# A helical minibinder against a Nannocystis nucleotidyltransferase family protein

How can a helix fit a surface that mixes oily side chains, exposed backbone and charged groups? Covering nonpolar surface is generally favorable, but any polar group shut away from water needs a new partner. This site, on a nucleotidyltransferase family protein from Nannocystis, poses both problems at once. All structures and outcomes here are computed, and none comes from a laboratory measurement.

Target sequence: MAESDVRDFLTALSAAGVRHVVVGAHALAAHGLVRATGDIDVLIEPELSNARRLASAIREFADVSLEYFGVTPEELSKPGTGFFMGVEPDRIDVHTQIVGVDFDRAWAESILARIADVEVPVLGLSTLIAAKQESVRHREPGSAKELQDRADLAWLLVEKRRRQA

Starting binder, 74 residues: HISPAKLLFRVIKGMLFYIRKKFKRGQEVSDAEVDRVVDSEMDRFGFHDQELKAIVKKYVKTERDIIKKEVEAQ

Modelled complex:
């Protein structure tokens, strides 16, 4: 089941001491914008000791090495490359880079939320807005993904103003 | 940018991980399910060539049988 895999994955990350922040649809849901999704997206600190802790977590979670998924700790020590595990609707995506999001900012502004009954850091509202602004800028104009990003951004901006009132 | 070959490798490994999880749960993975998953996942990532799909299906079925034996040996 997607929820048990998400729970087991997030539990393994926390148990190994991986510095990580949940992004994407689950981050939106933590702020109240809920859409159907089975996928989980996680941004990790792109740093060698963190990548080695991630490798440990993957061995525990997946019963295979990190290299099974086509990446090395060295590659994950720098922003850019990522990997994924599984298939839709239960895919797990691990990122070292999100456009418009610096890990240090993501970490500093993160909020704690419960996802699959696990308490984890999730992108803060302002960081989500910044990420969506950059995503819209990089999408092909008029594409379905650009329109979804614009809708998400509009919702997030209304939510930000609501919290300030 | 990621090369098409590297992307296909990752797509295949994602499917094999999915298969491993099913065997860990005591579930079966039929030839028909492999065919369906390969078709769906390859199309999702832009790999539409039917000859390439056939090659991947054979590979995943071979790996599925190896994975089943690995999981059963535990």
């Amino acid at each position: 089941m997607a929820e048990s895999d998400v729970r087991d994955f997030l539990t393994a990350l926390s148990a190994a001491g991986v510095r990580h922040v949940v992004v994407g649809a689950h981050a939106l849901a933590a702020h109240g914008l809920v859409r159907a999704t089975g996928d989980i997206d996680v941004l990790i600190e792109p740093e060698l000791s963190n990548a080695r802790r991630l490798a440990s977590a993957i061995r525990e979670f997946a019963d295979v090495s990190l290299e099974y998924f086509g990446v090395t700790p060295e590659e994950l020590s720098k922003p850019g490359t990522g990997f994924f595990m599984g298939v839709e609707p239960d895919r797990i995506d691990v990122h070292t880079q999100i456009v418009g999001v610096d890990f240090d900012r993501a970490w500093a502004e993160s909020i704690l939320a419960r996802i699959a009954d696990v308490e984890v850091p999730v992108l803060g509202l302002s960081t989500l807005i910044a990420a969506k602004q950059e995503s819209v800028r990089h999408r092909e104009p008029g594409s379905a993904k650009e329109l979804q990003d614009r809708a998400d951004l509009a919702w997030l901006l209304v939510e930000k103003r609501r919290r300030q009132a | 940018h990621i090369s098409p070959a590297k992307l296909l490798f990752r797509v295949i490994k994602g499917m094999l991980f999915y298969i491993r999880k099913k065997f860990k749960r005591g579930q079966e993975v039929s030839d028909a399910e492999v065919d369906r998953v390969v078709d769906s996942e390859m199309d999702r990532f832009g790999f539409h060539d039917q000859e390439l799909k056939a090659i991947v299906k054979k590979y995943v079925k071979t790996e599925r049988d190896i994975i089943k034996k690995e999981v059963e040996a535990q």

The binder's first helix lies across the target's helical residues Phe61, Ala62, Tyr68 and Phe69 and the strand from Phe83 to Met85. Its second helix meets the loop that follows this strand. Each trial makes one replacement in the current lead, initially the starting binder, and is judged against it.

## The first helix and the surface beneath it

Trial 1. What does tyrosine in place of the binder's Phe17 do?

Result: Predicted affinity stays about level, and phenylalanine remains. It rests against the target's Phe61, Ala62, Phe69 and Met85. Tyrosine keeps these contacts except Phe61, while the binder's Val11 picks up the target's Phe84. The patch seems to accept either ring, with no evident use for a hydroxyl.

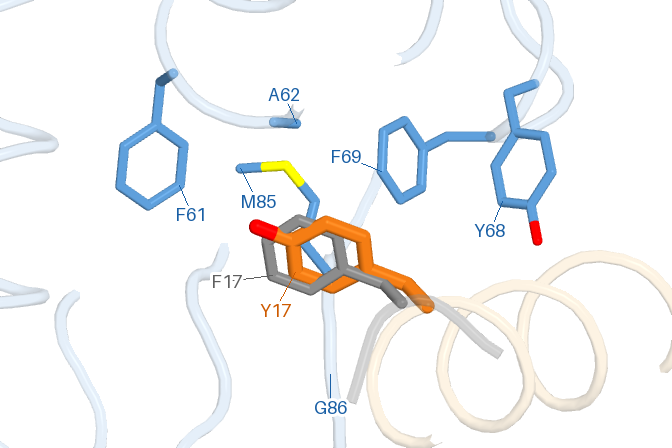
Tyrosine (orange) in place of the binder's Phe17 (gray), with target residues in blue, including Phe61, Ala62, Phe69 and Met85. Dashes in these pictures mark polar contacts in a single prediction; the text counts only contacts that most of the models share.

Trial 2. How does tyrosine in place of the binder's Arg20 fare?

Result: The predicted effect is neutral, so the current lead stands. Arginine lies against the target's Val64, whereas tyrosine touches and hydrogen-bonds to the neighboring Asp63. The binder's Tyr18 gains contact with the target's Gly86, but the binder's Lys24 loses its salt bridge to Asp63. The gains and losses may simply cancel.

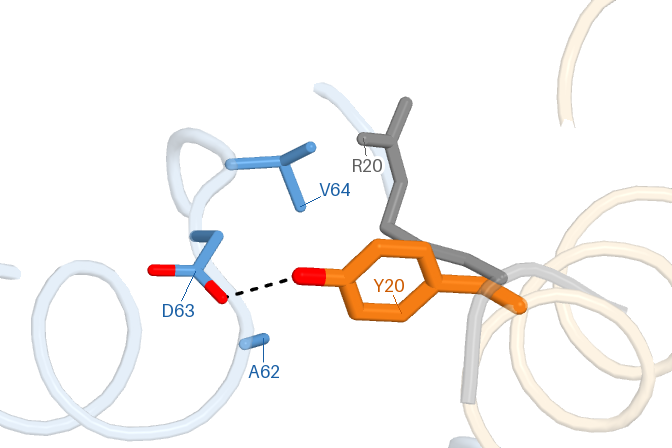
Tyrosine in place of the binder's Arg20, beside the target's Ala62, Asp63 and Val64.

Trial 3. What follows from alanine in place of the binder's Gly14?

Result: Predicted affinity rises sharply, and this design becomes the current lead. Glycine offers only a backbone hydrogen bond to the target's Gly86. Alanine preserves it and adds packing against the target's Phe84 and Met85, and the binder's Val11 also reaches Phe84. The methyl group probably fills a small gap, and alanine's stronger preference for helices may help too.

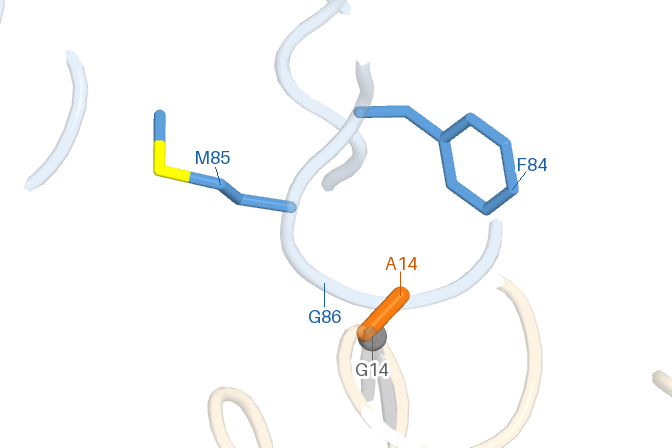
Alanine in place of the binder's Gly14, with the target's Phe84, Met85 and Gly86.

Trial 4. What happens with tyrosine in place of the binder's Arg10?

Result: The predicted effect is strongly negative, and arginine stays. Arginine hydrogen-bonds to the backbone of the target's Gly70 and Gly82 and leans on Phe84. Tyrosine keeps the Gly70 bond but packs against Phe69 and Gly70 instead of the strand. The binder also loses the salt bridge from its Lys6 to the target's Glu75, and the contact from its Phe9 to Gly70. A rigid ring may unseat this end of the helix.

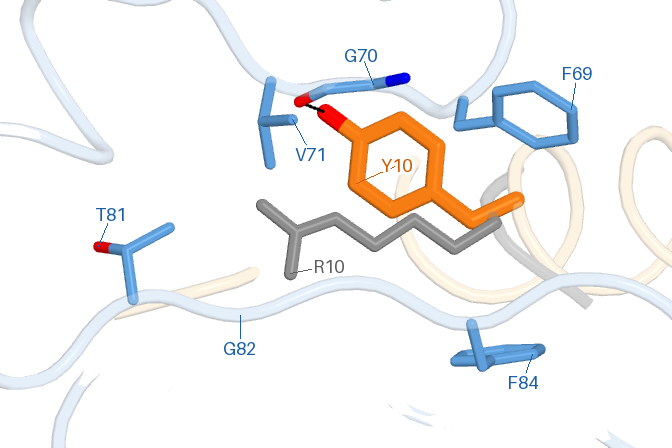
Tyrosine in place of the binder's Arg10, among the target's Phe69, Gly70, Gly82 and Phe84.

## The second helix and the loop after the strand

Trial 5. How does the design respond to leucine in place of the binder's Glu41?

Result: Predicted affinity falls steeply, so the replacement is dropped. Both side chains touch the target's Val87, and the only contact lost is a distant one, between the binder's Phe9 and the target's Gly70. That hardly explains so large a fall. One possibility is that a negative charge is useful near the target's Arg91, although no salt bridge joins them in the current lead.

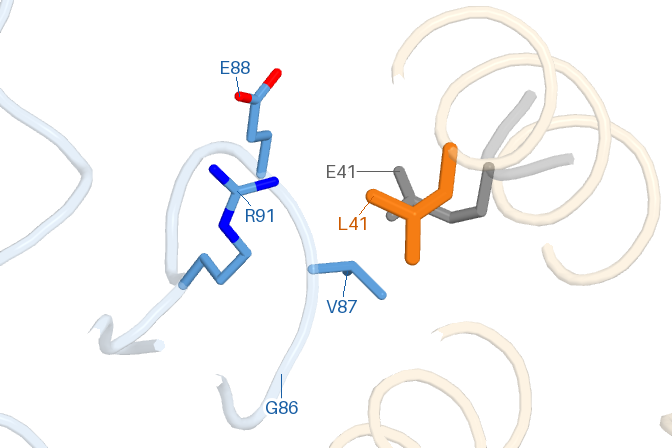
Leucine in place of the binder's Glu41, near the target's Val87, Glu88 and Arg91.

Trial 6. What comes of isoleucine in place of the binder's Arg44?

Result: This replacement is predicted to be helpful, and it joins Ala14 in the current lead. Arginine packs against the target's Glu88 but also brings its positive charge close to the target's Arg91. Isoleucine keeps the packing without the charge. Arg91 now forms a salt bridge with the binder's Glu41 and touches the binder's Phe45, which suggests that relieving repulsion lets it settle against the helix.

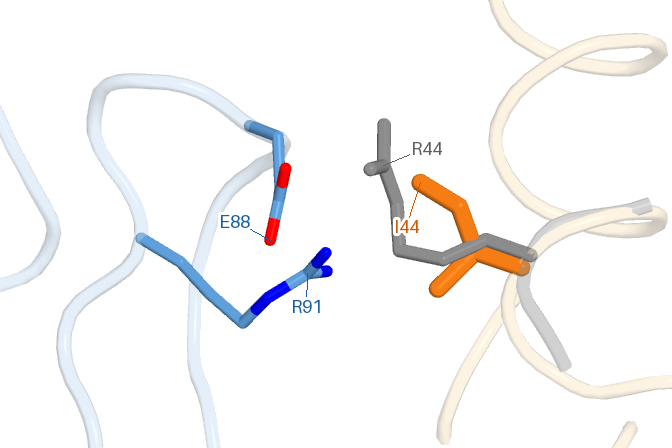
Isoleucine in place of the binder's Arg44, with the target's Glu88 and Arg91.

## Along the first helix

Trial 7. What does methionine in place of the binder's Arg10 bring?

Result: Predicted affinity rises, and methionine is carried forward. Arginine's hydrogen bonds to the backbone of the target's Gly70 and Gly82 disappear, while methionine packs against Phe83 as well as Phe84. The binder's Lys6 takes over bonding to Gly70, and its Leu7 meets Phe84. A flexible, nonpolar chain plausibly suits these aromatic residues, especially when a neighbor can satisfy the exposed backbone.

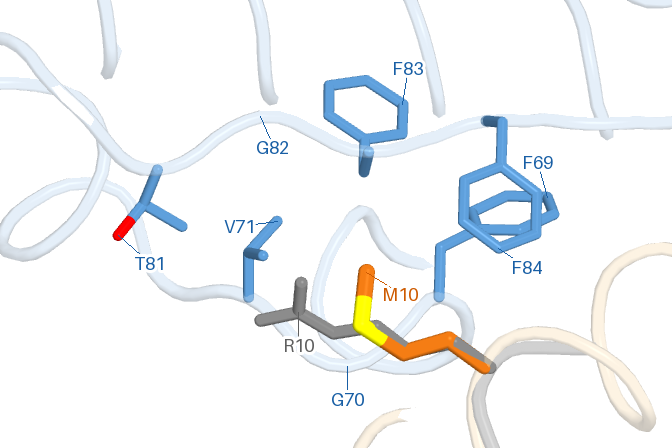
Methionine in place of the binder's Arg10, with the target's Gly70, Gly82, Phe83 and Phe84.

Trial 8. What is the effect of serine in place of the binder's Ala14?

Result: Predicted affinity barely moves, and alanine is retained. Serine keeps the packing against the target's Phe84 and Met85 and the backbone bond to Gly86, then adds a side-chain hydrogen bond to the Gly86 backbone. That bond may only repay the cost of taking a hydroxyl out of water. Both residues supply the small side chain that glycine lacks.

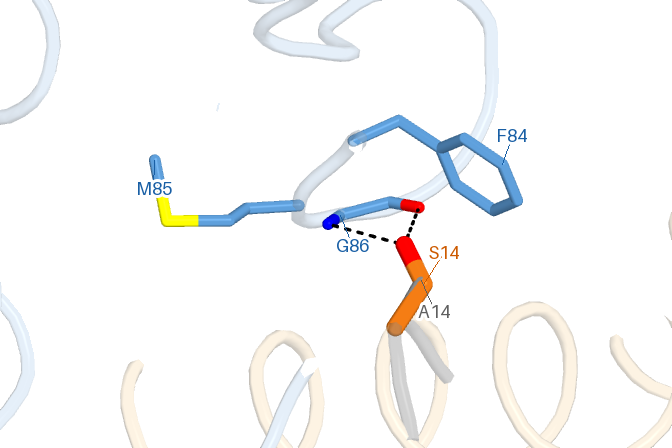
Serine in place of the binder's Ala14, beside the target's Phe84, Met85 and Gly86.

Trial 9. Does histidine in place of the binder's Arg25 change anything?

Result: It is predicted to be harmless but no improvement, so arginine stays. The salt bridge to the target's Asp5 gives way to a hydrogen bond, with packing against Asp5 and Ala2. The binder's Val37 also meets the target's Val87. Either kind of polar pairing appears adequate at this edge.

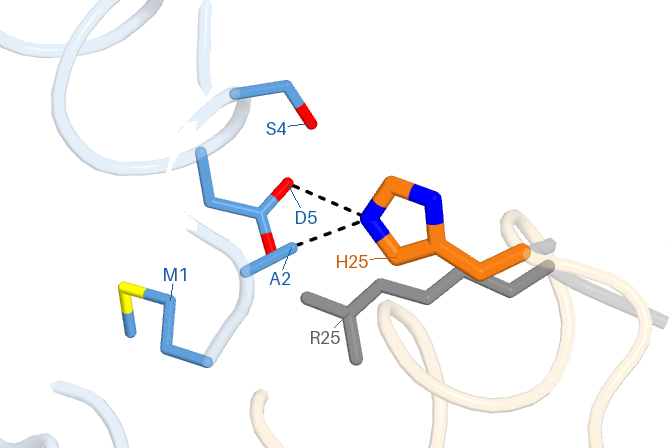
Histidine in place of the binder's Arg25, near the target's Met1, Ala2, Ser4 and Asp5.

Trial 10. How does threonine in place of the binder's Met10 compare?

Result: The predicted effect is negative, and methionine stays. Threonine touches the target's Phe84 but not Phe83. The binder's Lys6, Leu7 and Phe9 lose their respective contacts with the target's Glu75, Phe84 and Gly70, though its Phe17 gains Gly86. A short, branched side chain probably cannot span the space that methionine fills.

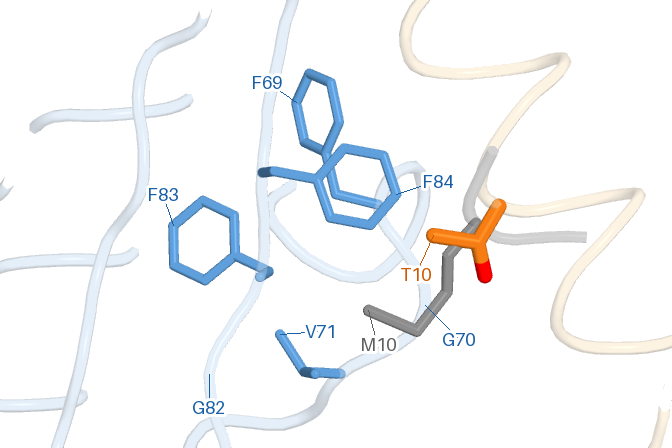
Threonine in place of the binder's Met10, with the target's Gly70, Phe83 and Phe84.

Trial 11. What happens with methionine in place of the binder's Lys13?

Result: Predicted affinity is essentially unchanged, and the current lead keeps lysine. Both residues lie against the target's Tyr68, suggesting that the long chain makes this contact and the charge matters little. A salt bridge appears between the binder's Lys21 and the target's Asp5, without a net benefit.

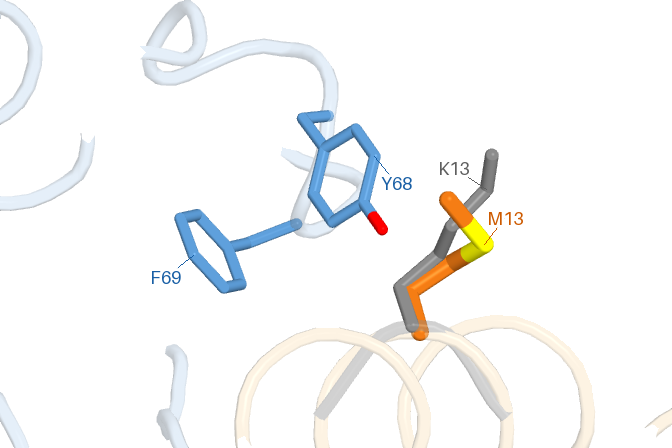
Methionine in place of the binder's Lys13, beside the target's Tyr68 and Phe69.

## Positions on both helices

Trial 12. What does asparagine in place of the binder's Asp35, on the second helix, do?

Result: The predicted effect is negligible, and aspartate remains. Neither side chain makes a lasting contact with the target, which is consistent with this charge mattering little. The binder's Val37 again touches the target's Val87, to no apparent advantage.

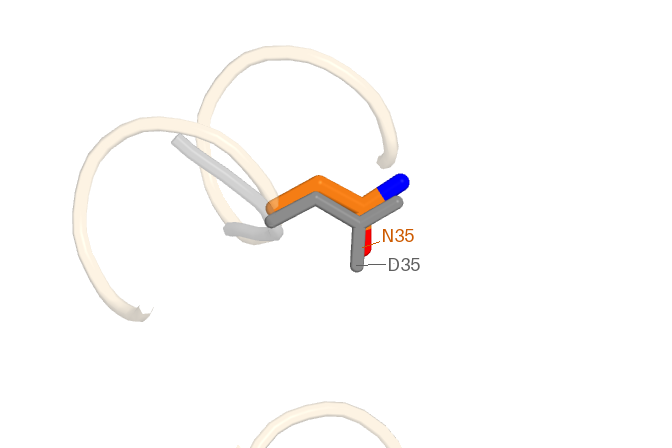
Asparagine in place of the binder's Asp35, with no target residue near enough to be drawn.

Trial 13. How does isoleucine in place of the binder's Met10, on the first helix, fare?

Result: Predicted affinity falls, and the current lead is unchanged. Isoleucine touches the target's Gly70 and Phe84 but misses Phe83. The binder's Lys6 loses its bonds to the target's Gly70 and Glu75, and its Leu7 leaves Phe84. New contacts farther away, from the binder's Phe17, Arg25 and Val37, do not compensate. Since isoleucine is thoroughly nonpolar, shape is the likelier problem.

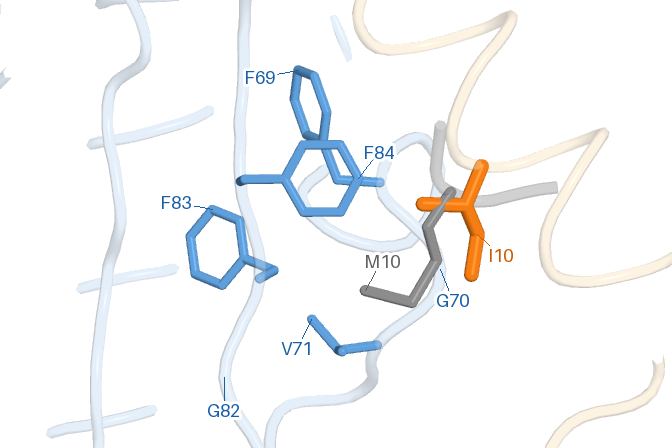
Isoleucine in place of the binder's Met10, among the target's Gly70, Phe83 and Phe84.

Trial 14. What about leucine in place of the binder's Met10?

Result: Leucine is predicted to be harmful and is not kept. It only grazes the target's Phe69, Gly70 and Phe84, and the Phe83 contact is gone. The binder's Lys6 and Leu7 lose the same partners as with isoleucine, while its Phe17 gains the target's Gly86. Leucine branches farther from the backbone than isoleucine or threonine, yet all three fall short, pointing to methionine's unbranched reach as the useful feature.

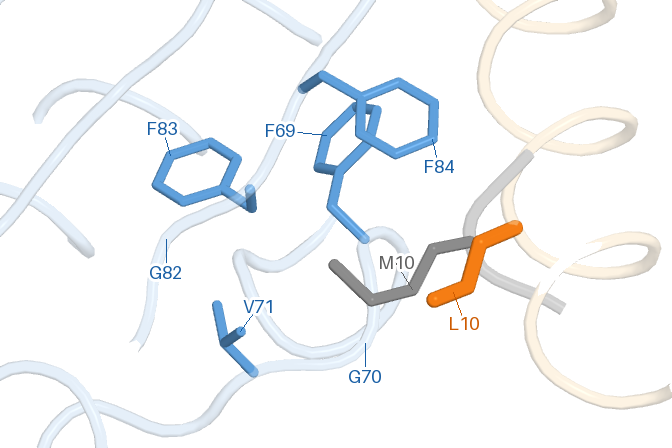
Leucine in place of the binder's Met10, with the target's Phe69, Gly70, Phe83 and Phe84.

Trial 15. What follows from tryptophan in place of the binder's Phe45, on the second helix?

Result: Predicted affinity holds about steady, and phenylalanine stays. The larger ring still meets the target's Phe84, but the target's Arg91 loses both its contact with this position and its salt bridge to the binder's Glu41. That bridge therefore seems dispensable here, so the benefit of the binder's Ile44 may owe more to removing repulsion.

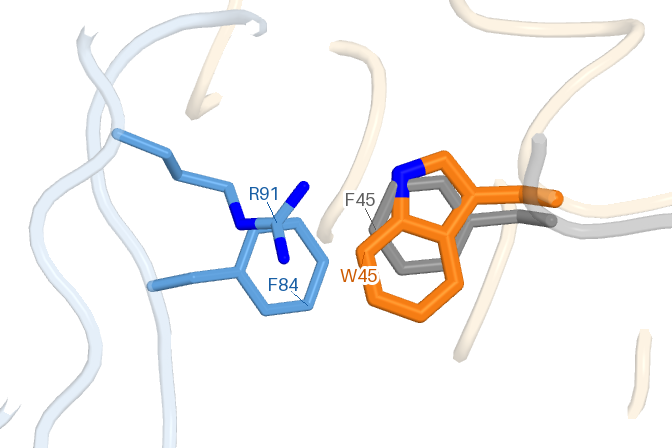
Tryptophan in place of the binder's Phe45, near the target's Phe84 and Arg91.

Trial 16. What is the effect of asparagine in place of the binder's Leu7, on the first helix?

Result: The replacement is predicted to be harmless, with no gain, so leucine remains. Leucine touches the target's Phe84, whereas asparagine has no stable partner on the target. This contact appears to add little, perhaps because several other binder residues already cover that ring.

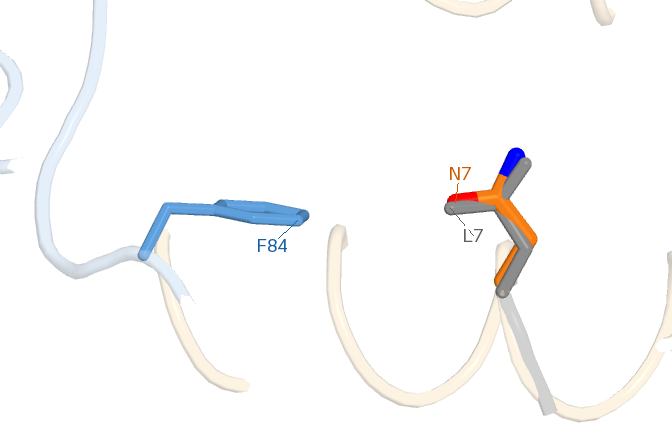
Asparagine in place of the binder's Leu7, beside the target's Phe84.

## The interface as a whole

The best design carries alanine in place of Gly14, isoleucine in place of Arg44 and methionine in place of Arg10. Its predicted affinity is far above that of the starting binder, and its interface is modelled with confidence.

Final binder: HISPAKLLFMVIKAMLFYIRKKFKRGQEVSDAEVDRVVDSEMDIFGFHDQELKAIVKKYVKTERDIIKKEVEAQ

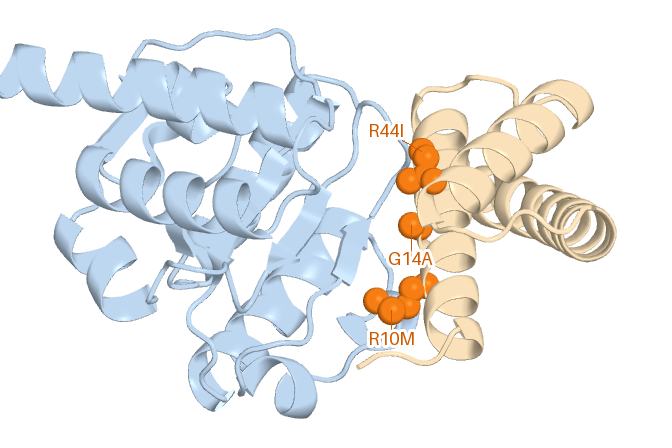
The whole final complex, with the target in pale blue, the binder in pale orange and the side chains that differ from the start as orange spheres.

The predictions favor close nonpolar packing along the target's strand from Phe83 to Met85. Binder position 14 does best with a small side chain, alanine or serine, beside a backbone hydrogen bond to the target's Gly86. Binder position 10 favors long, flexible methionine reaching the target's Phe83. Every unfavorable replacement there also breaks the salt bridge from the binder's Lys6 to the target's Glu75, so that pairing seems worth preserving. Binder position 17 accepts phenylalanine or tyrosine against the target's Ala62, Phe69 and Met85, and position 45 accepts phenylalanine or tryptophan against Phe84.

Near the target's Arg91, the predictions favor glutamate at binder position 41 and uncharged isoleucine at 44. Binder positions 7, 13, 20, 25 and 35 tolerate the alternatives tried. The choices to avoid in the binder are glycine at 14, a ring or a shorter branched side chain at 10, leucine at 41, and a positive charge at 44.